Student: The target is a bacterial VOC family protein: MLTISHIDHIVLTVRDIPVTLEFYARVLGMYAIQFNGKDGMKRVALTFGSQKINLHESGKEIKPSAENVIPGSVDLCLITEIELGQAMDYVRGCNVEIIDGPVERTGATGKLLSFYIRDPDLNLIEIANQI

The starting binder is a nanobody, numbered sequentially along its chain: QVQLVESGGGSVQAGGSLRLSCAASGQTDDLFIVGWFRQAPGKEREGVAALLVAFGRPYYADSVKGRFTVSLDNAKNTVYLQMNSLKPEDTALYYCAAAKYYNGYVLPVGDFQYWGQGTQVTVSA

In silico complex, binder last:
């Protein structure tokens, strides 16, 4: 019987990789790195904690890819240990609009206190504390 | 480890041009950003220009936009700063710098891991 323990990474398809890197690094505290793919080509990822998000440019997708690679189609929840009020203040200080929250939500391991923003491709990003 | 060696500095009259070079050696294949900084006597070191290596995306300080161009020669593993229409205010010690991580900022000094020793540019009136 096959079992899956966790998600290792996802791919985010974006309109402009440098624009996405700037946003996720400045607003969300992530770091960008380059790494080598199996095909020897350089790839770019955002890193945070012990995880990563791989970035692909729309229109230059490497196959196999998702069937409908549409920038703006992702809805993602990210956990922070920074107190939510302070996180919201920081995000506002970056001139990023908070479009909803704080609100309670059901997370994978219990309740969350969350707020929501949009990234440069208008993906929905939930930022949450576990409560 | 990464080593950066600048060259091409010198003296020039106002309105002139110089091209600085920064030769990178060592473990350079994962450098994410390279940049040029300068420090005039009695002033703090400031960012001048930077390049996101994989994308060829340049960034410039307002004081040099339209006059300076940063570029990369992959075959020589060398970064250039072409400086045109030089002014006496451009007189400074110019440094090459690089980092393997990008944190959303391109010109602050504190975001760079590797530094050259600098090359002097002097622009006389």
């Amino acid at each position: 019987m096959l079992t899956i323990s966790h998600i290792d990474h996802i791919v985010l398809t974006v309109r402009d990789i440098p624009v996405t890197l700037e946003f996720y690094a400045r607003v969300l505290g992530m770091y960008a790195i380059q790494f080598n793919g199996k095909d020897g080509m350089k790839r770019v990822a955002l890193t945070f904690g012990s995880q990563k998000i791989n970035l692909h440019e729309s229109g230059k997708e490497i196959k196999p890819s998702a069937e409908n690679v549409i920038p703006g189609s992702v809805d993602l929840c990210l956990i922070t240990e920074i107190e939510l009020g302070q996180a919201m203040d920081y995000v506002r200080g970056c001139n990023v609009e908070i479009i909803d929250g704080p609100v309670e939500r059901t997370g994978a391991t219990g309740k969350l206190l969350s707020f929501y923003i949009r990234d440069p491709d208008l993906n929905l990003i939930e930022i949450a504390n576990q409560i | 480890q990464v080593q950066l060696v600048e060259s091409g500095g010198g003296s020039v009259q106002a309105g002139g041009s110089l091209r600085l070079s920064c030769a990178a050696s060592g473990q350079t294949d994962d450098l994410f950003i390279v940049g040029w900084f300068r420090q005039a006597p009695g002033k703090e070191r400031e960012g001048v220009a930077a390049l996101l290596v994989a994308f060829g995306r340049p960034y410039y300080a307002d004081s040099v936009k339209g006059r300076f161009t940063v570029s990369l020669d992959n075959a020589k593993n060398t970064v250039y700063l072409q400086m045109n229409s030089l002014k006496p205010e451009d007189t400074a010690l110019y440094y090459c710098a690089a980092a393997k991580y990008y944190n959303g900022y391109v010109l602050p000094v504190g975001d760079f891991q590797y530094w050259g020793q600098g090359t002097q540019v002097t622009v006389s009136a």

How does it sit?

Tutor: No experiments are involved; structures and binding effects alike are computed predictions. Binder Phe32, in CDR1, and Phe55, in CDR2, cover a hydrophobic patch around target Leu21 and Val44, while binder Arg57 forms a salt bridge with target Asp16. In CDR3, Tyr101 and Asn103 lie against target Tyr31, and Tyr102 makes a backbone hydrogen bond with target Ala32. Each step is compared with the reference, the best design so far.

Student: With binder Tyr59 to Leu and Tyr105 to His, is affinity lost or gained?

Tutor: It is predicted to be lost. These tyrosines, in CDR2 and CDR3, only graze target Pro18 and Arg26, respectively, yet the variant has no reliable pose. Such light contacts don't explain the loss.

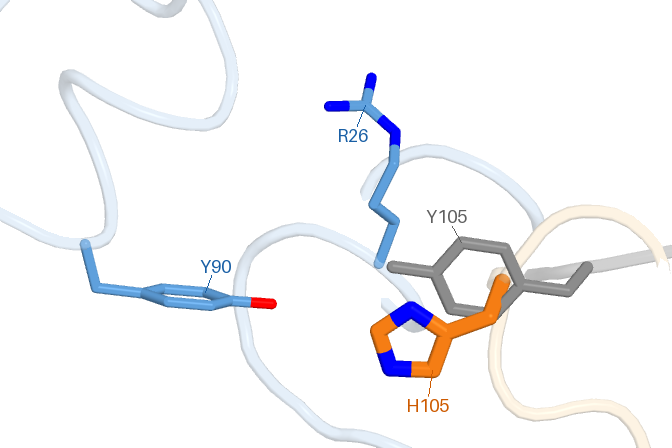
Tyr105 to His near target Arg26 and Tyr90, with the old side chain gray, the new orange and target residues blue. These views use one predicted model apiece and draw its polar contacts as dashes; only those that persist from model to model count as bonds in the text.

Student: How do Tyr102 to Leu and Asn103 to Arg look for binding?

Tutor: Promising: predicted binding improves, and this becomes the reference. Leu102 keeps the backbone bond but packs against target Ala25 instead of Leu21 and Ala32. Arg103 adds hydrogen bonds to target Tyr31 and the Gly29 backbone, plausibly through its long reach. Binder Gly104 and Tyr59 gain hydrogen bonds to target Ala25 and Glu22, respectively.

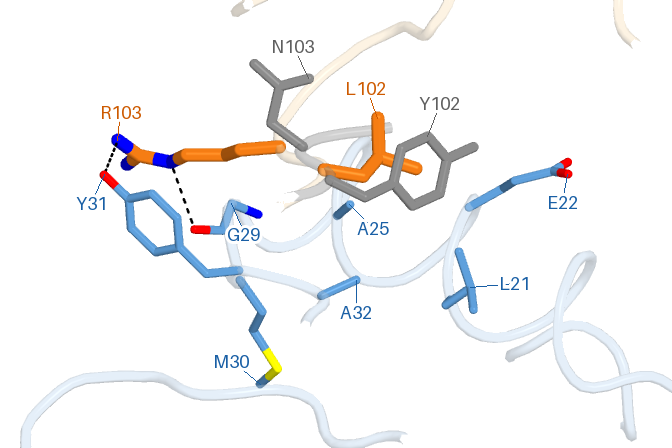
Tyr102 to Leu and Asn103 to Arg near target Ala25, Gly29, Tyr31 and Ala32.

Student: What do Leu102 to Ile and Tyr105 to Phe do?

Tutor: They greatly weaken predicted binding, leaving no dependable pose. Isoleucine branches near the backbone and might disturb the bond to target Ala32, but Tyr105, now resting on target Arg26, also loses its hydroxyl.

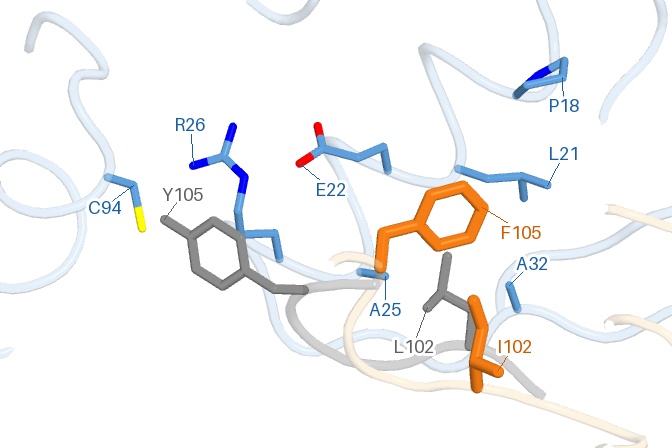
Leu102 to Ile and Tyr105 to Phe near target Ala25, Arg26 and Ala32.

Student: With Arg57 to Tyr and Tyr105 to Thr, would binding suffer?

Tutor: Yes, severely, in the model. Contacts with target Pro18 and Arg26 survive, but neutral tyrosine loses Arg57's salt bridges to target Asp16 and, in this reference, Glu22. That is a likely cause, though binder Phe55 also leaves target Leu21.

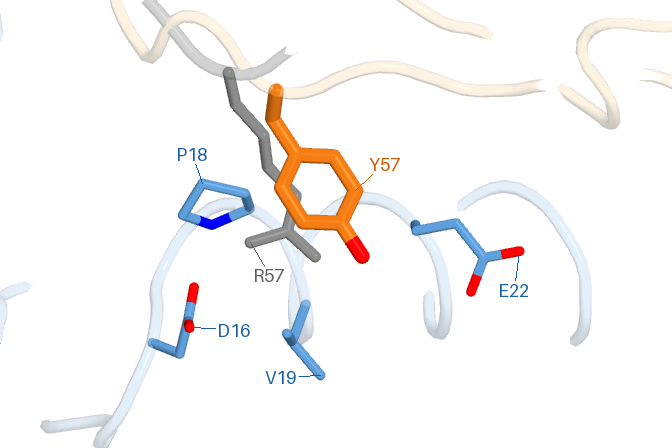
Arg57 to Tyr near target Asp16, Pro18 and Glu22.

Student: Claim: with Arg103 to Tyr and Phe112 to Tyr, binding roughly equals the reference's. True or false?

Tutor: True, as predicted, so the reference stays. Tyr103 packs against target Gly29 and Tyr31 without arginine's hydrogen bonds, suggesting packing may suffice here. Binder position 112, in CDR3, makes no lasting contact either way.

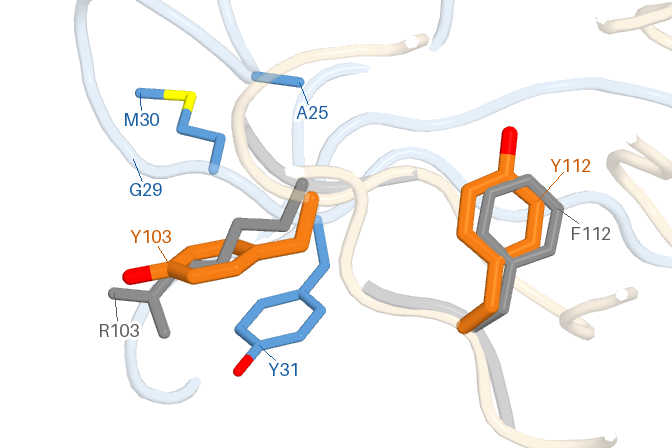
Arg103 to Tyr and Phe112 to Tyr, with target Gly29 and Tyr31.

Student: With Ala54 to Asp and Tyr59 to Asn, is the reference's binding retained, exceeded or missed?

Tutor: The prediction falls far short. Asp54, in CDR2, adds a salt bridge to target Lys42, but the shorter Asn59 loses tyrosine's hydrogen bond and packing with target Glu22, and binder Phe55 leaves target Leu21. A new charge pair guarantees nothing.

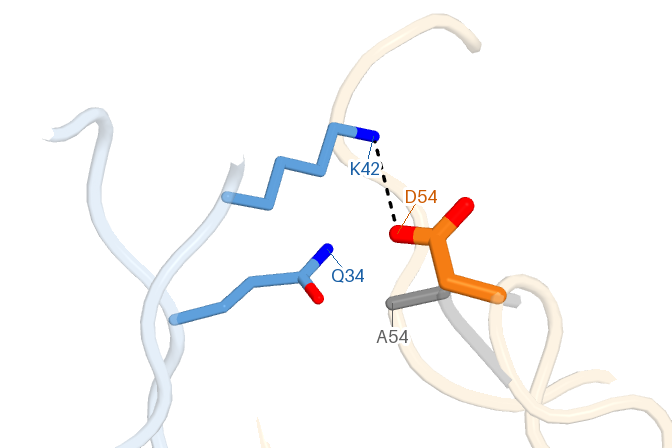
Ala54 to Asp near target Gln34 and Lys42.

Student: Do Leu102 to Asn and Arg103 to Ile lose or gain affinity?

Tutor: They lose much predicted affinity, and no convincing pose emerges. Polar asparagine may suit target Ala25 poorly, while isoleucine's side chain cannot hydrogen-bond to target Gly29 or Tyr31.

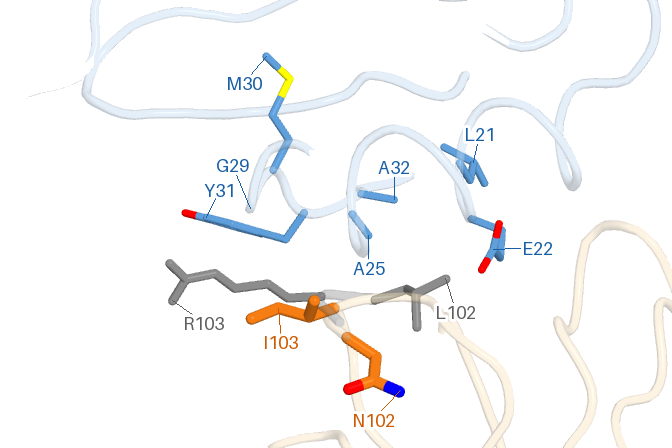
Leu102 to Asn and Arg103 to Ile near target Ala25, Gly29 and Tyr31.

Student: How do Tyr101 to Ser and Gly104 to Phe look?

Tutor: Very poor; modelled binding deteriorates and the pose is uncertain. Serine removes the ring that lay on target Tyr31, and phenylalanine may crowd the spot where glycine's backbone bonded to target Ala25.

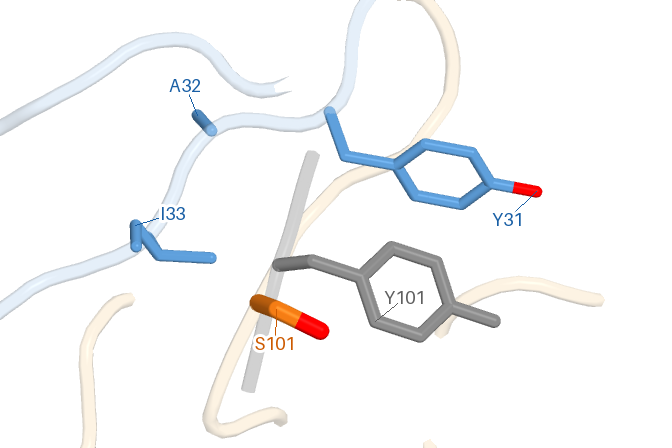
Tyr101 to Ser near target Tyr31, Ala32 and Ile33.

Student: What do binder Leu31 to His and Arg57 to Lys do?

Tutor: They weaken predicted binding sharply, with no trustworthy pose. Leu31, in CDR1, made a backbone hydrogen bond to target Gln34. Lysine keeps Arg57's charge but may span target Asp16 and Glu22 less well. Either replacement could be responsible.

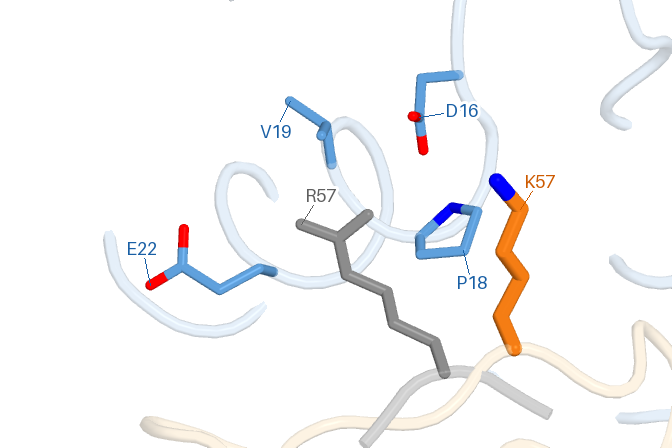
Arg57 to Lys near target Asp16, Pro18 and Glu22.

Student: Would binding suffer with Leu52 to Phe and Tyr105 to Asn?

Tutor: Yes, heavily, by prediction, and the placement is unresolved. Leu52, in CDR2, rested on target Pro18, where a ring may be too bulky. Asn105 also removes the ring beside target Arg26.

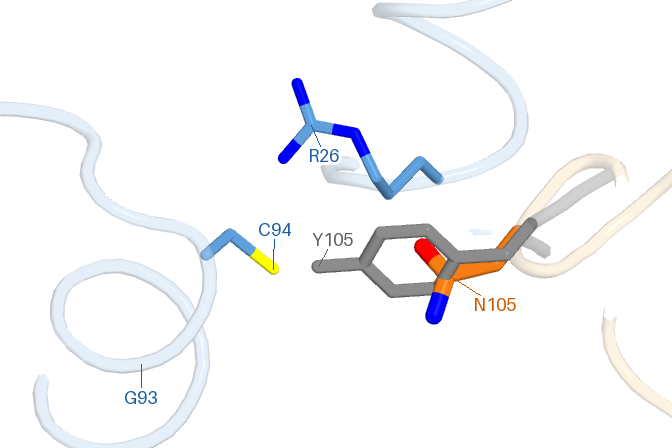
Tyr105 to Asn near target Arg26, Gly93 and Cys94.

Student: Claim: binder Asp29 to Ser with Ala54 to Leu leaves binding about equal. True or false?

Tutor: False; the variant is predicted to bind better and becomes the reference. Ser29, in CDR1, keeps the backbone hydrogen bond to target Lys42. Leu54 packs against that lysine, perhaps covering its hydrocarbon stem better than alanine. Binder Leu52 also reaches target Leu21, although Tyr59 loses its bond to target Glu22.

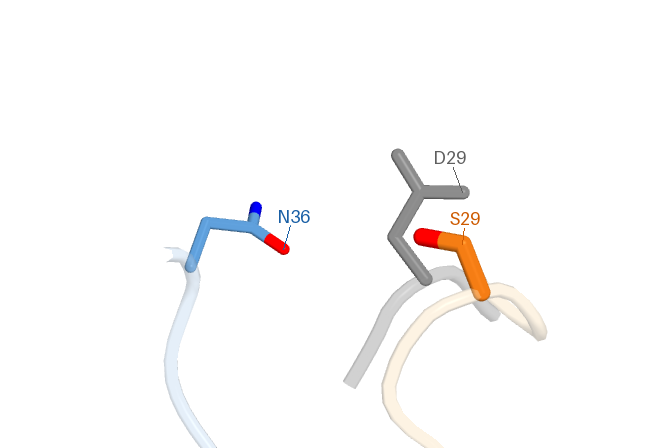
Asp29 to Ser near target Asn36.

Student: Does Ser29 to Pro with Tyr105 to Arg retain, exceed or fall short of that binding?

Tutor: It retains it in the model, and the reference stands. Pro29 loses the bond to target Lys42, and Arg105 packs against the like-charged target Arg26. Both look unfavorable, so the contacts don't explain the tie.

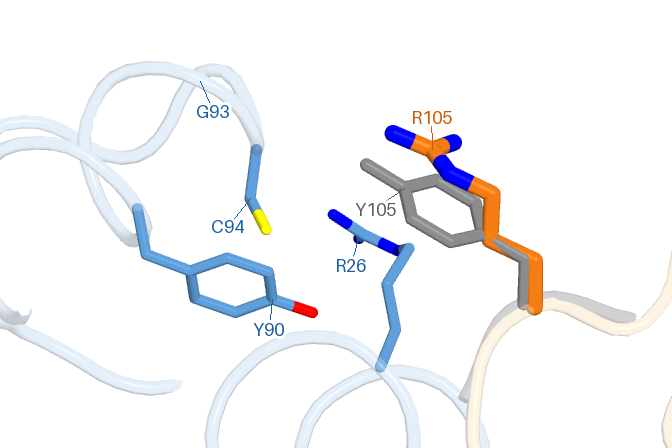
Tyr105 to Arg near target Arg26 and Tyr90.

Student: Is affinity lost or gained with Pro58 to Thr and Tyr105 to Gly?

Tutor: Predicted affinity is gained, and both replacements carry forward. Position 58, in CDR2, has no lasting contact before or after. Gly105 merely brushes the target helix that tyrosine leaned on. Binder Leu102 adds packing with target Leu21 and Ala32, while Arg103 leaves target Gly29. The loops may simply settle more easily.

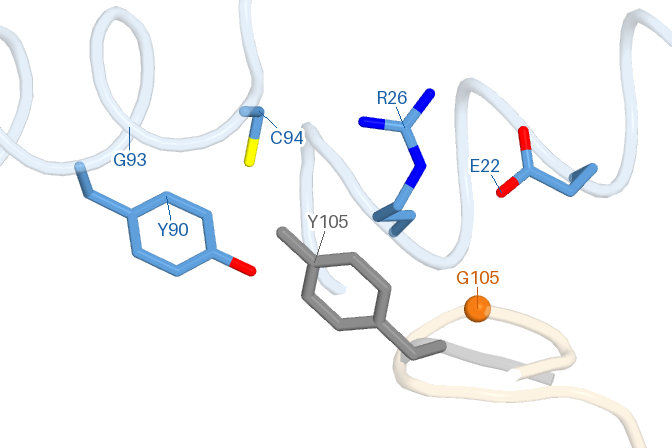
Tyr105 to Gly near target Glu22 and Arg26.

Student: How do binder Asp30 to Leu and Leu102 to Pro look?

Tutor: Very poor: computed binding deteriorates, without a credible pose. In the reference, Asp30 in CDR1 and Leu102 make backbone hydrogen bonds to target Gln34 and Ala32, respectively. Proline, rigid and lacking an amide hydrogen, could disrupt the latter.

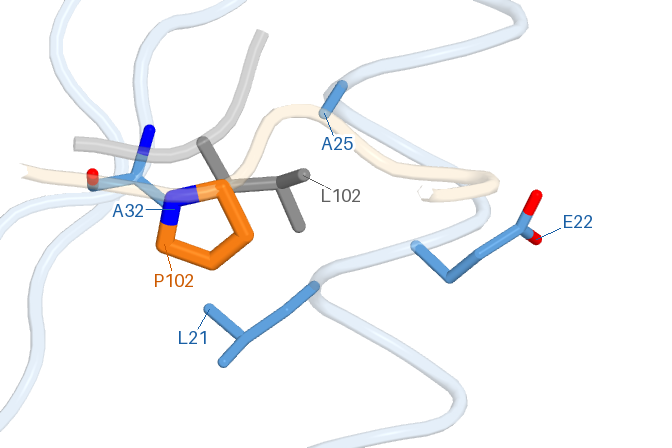
Leu102 to Pro, laid onto the earlier design's pose, near target Leu21, Ala25 and Ala32.

Student: What do Phe55 to Val and Gly105 to Asp do?

Tutor: They weaken predicted binding greatly. Phe55 covered target Ile17, Pro18, Leu21 and Val44; valine reaches only Pro18, probably leaving the patch underfilled. Asp105 skims target Arg26 without forming a salt bridge.

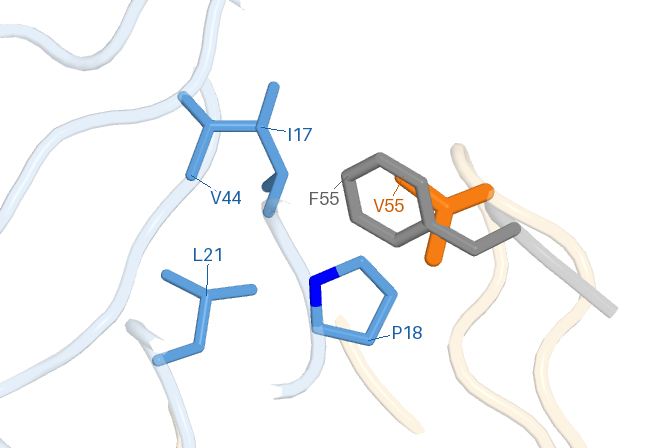
Phe55 to Val near target Ile17, Pro18, Leu21 and Val44.

Student: With Lys100 to Phe and Asp111 to Ser, would binding suffer?

Tutor: No, predicted binding improves, making this the reference. Neither CDR3 position holds a steady target contact before or after, so the effect may be indirect. Binder Arg103 regains target Gly29, while Leu102 gives up packing on target Leu21 and Ala32.

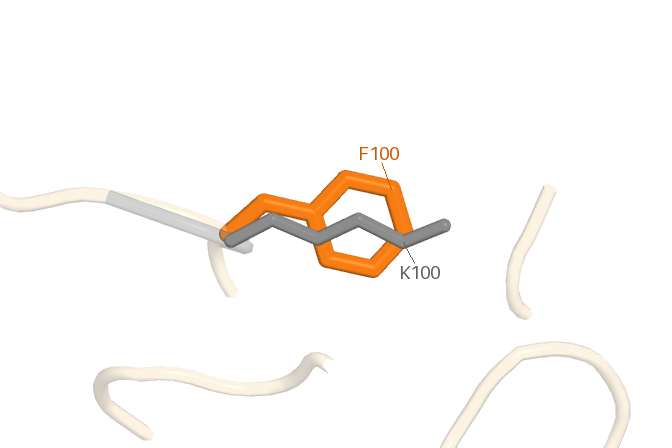
Lys100 to Phe, with no target residue close enough to draw.

Student: Which design is best overall?

Tutor: That one, with a confidently modelled interface and far better predicted binding than the start. It carries Ser29, Leu54, Thr58, Phe100, Leu102, Arg103, Gly105 and Ser111: QVQLVESGGGSVQAGGSLRLSCAASGQTSDLFIVGWFRQAPGKEREGVAALLVLFGRTYYADSVKGRFTVSLDNAKNTVYLQMNSLKPEDTALYYCAAAFYLRGGVLPVGSFQYWGQGTQVTVSA

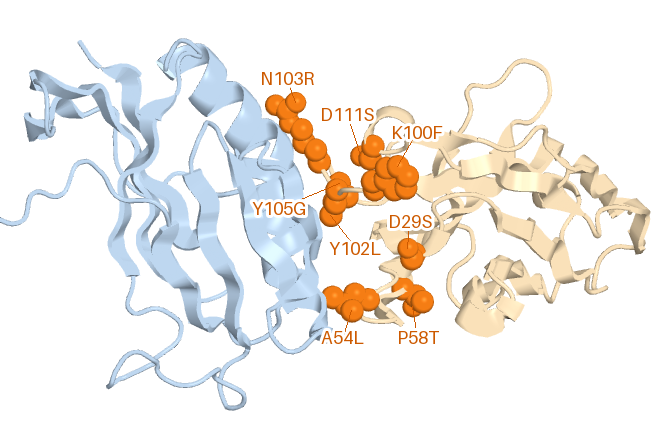
The final complex, target pale blue and binder pale orange, with side chains differing from the start as orange spheres.

Student: What does this target want from a binder?

Tutor: Replacements came in pairs, so individual credit is uncertain. The predictions favor aromatic rings at binder positions 32 and 55 over target Leu21 and Val44, leucines at 52 and 54 against target Pro18 and Lys42, and Arg57 facing target Asp16. In CDR3, they favor Tyr101 and arginine or tyrosine at 103 beside target Tyr31, with Leu102 and Gly104 making backbone bonds to target Ala32 and Ala25. CDR1 adds backbone bonds to target Gln34 and Lys42, and binder position 105 needs no large side chain.

The predictions argue against shrinking binder positions 55, 59 or 101, enlarging 52 or 104, replacing Arg57, or putting isoleucine, asparagine or proline at 102.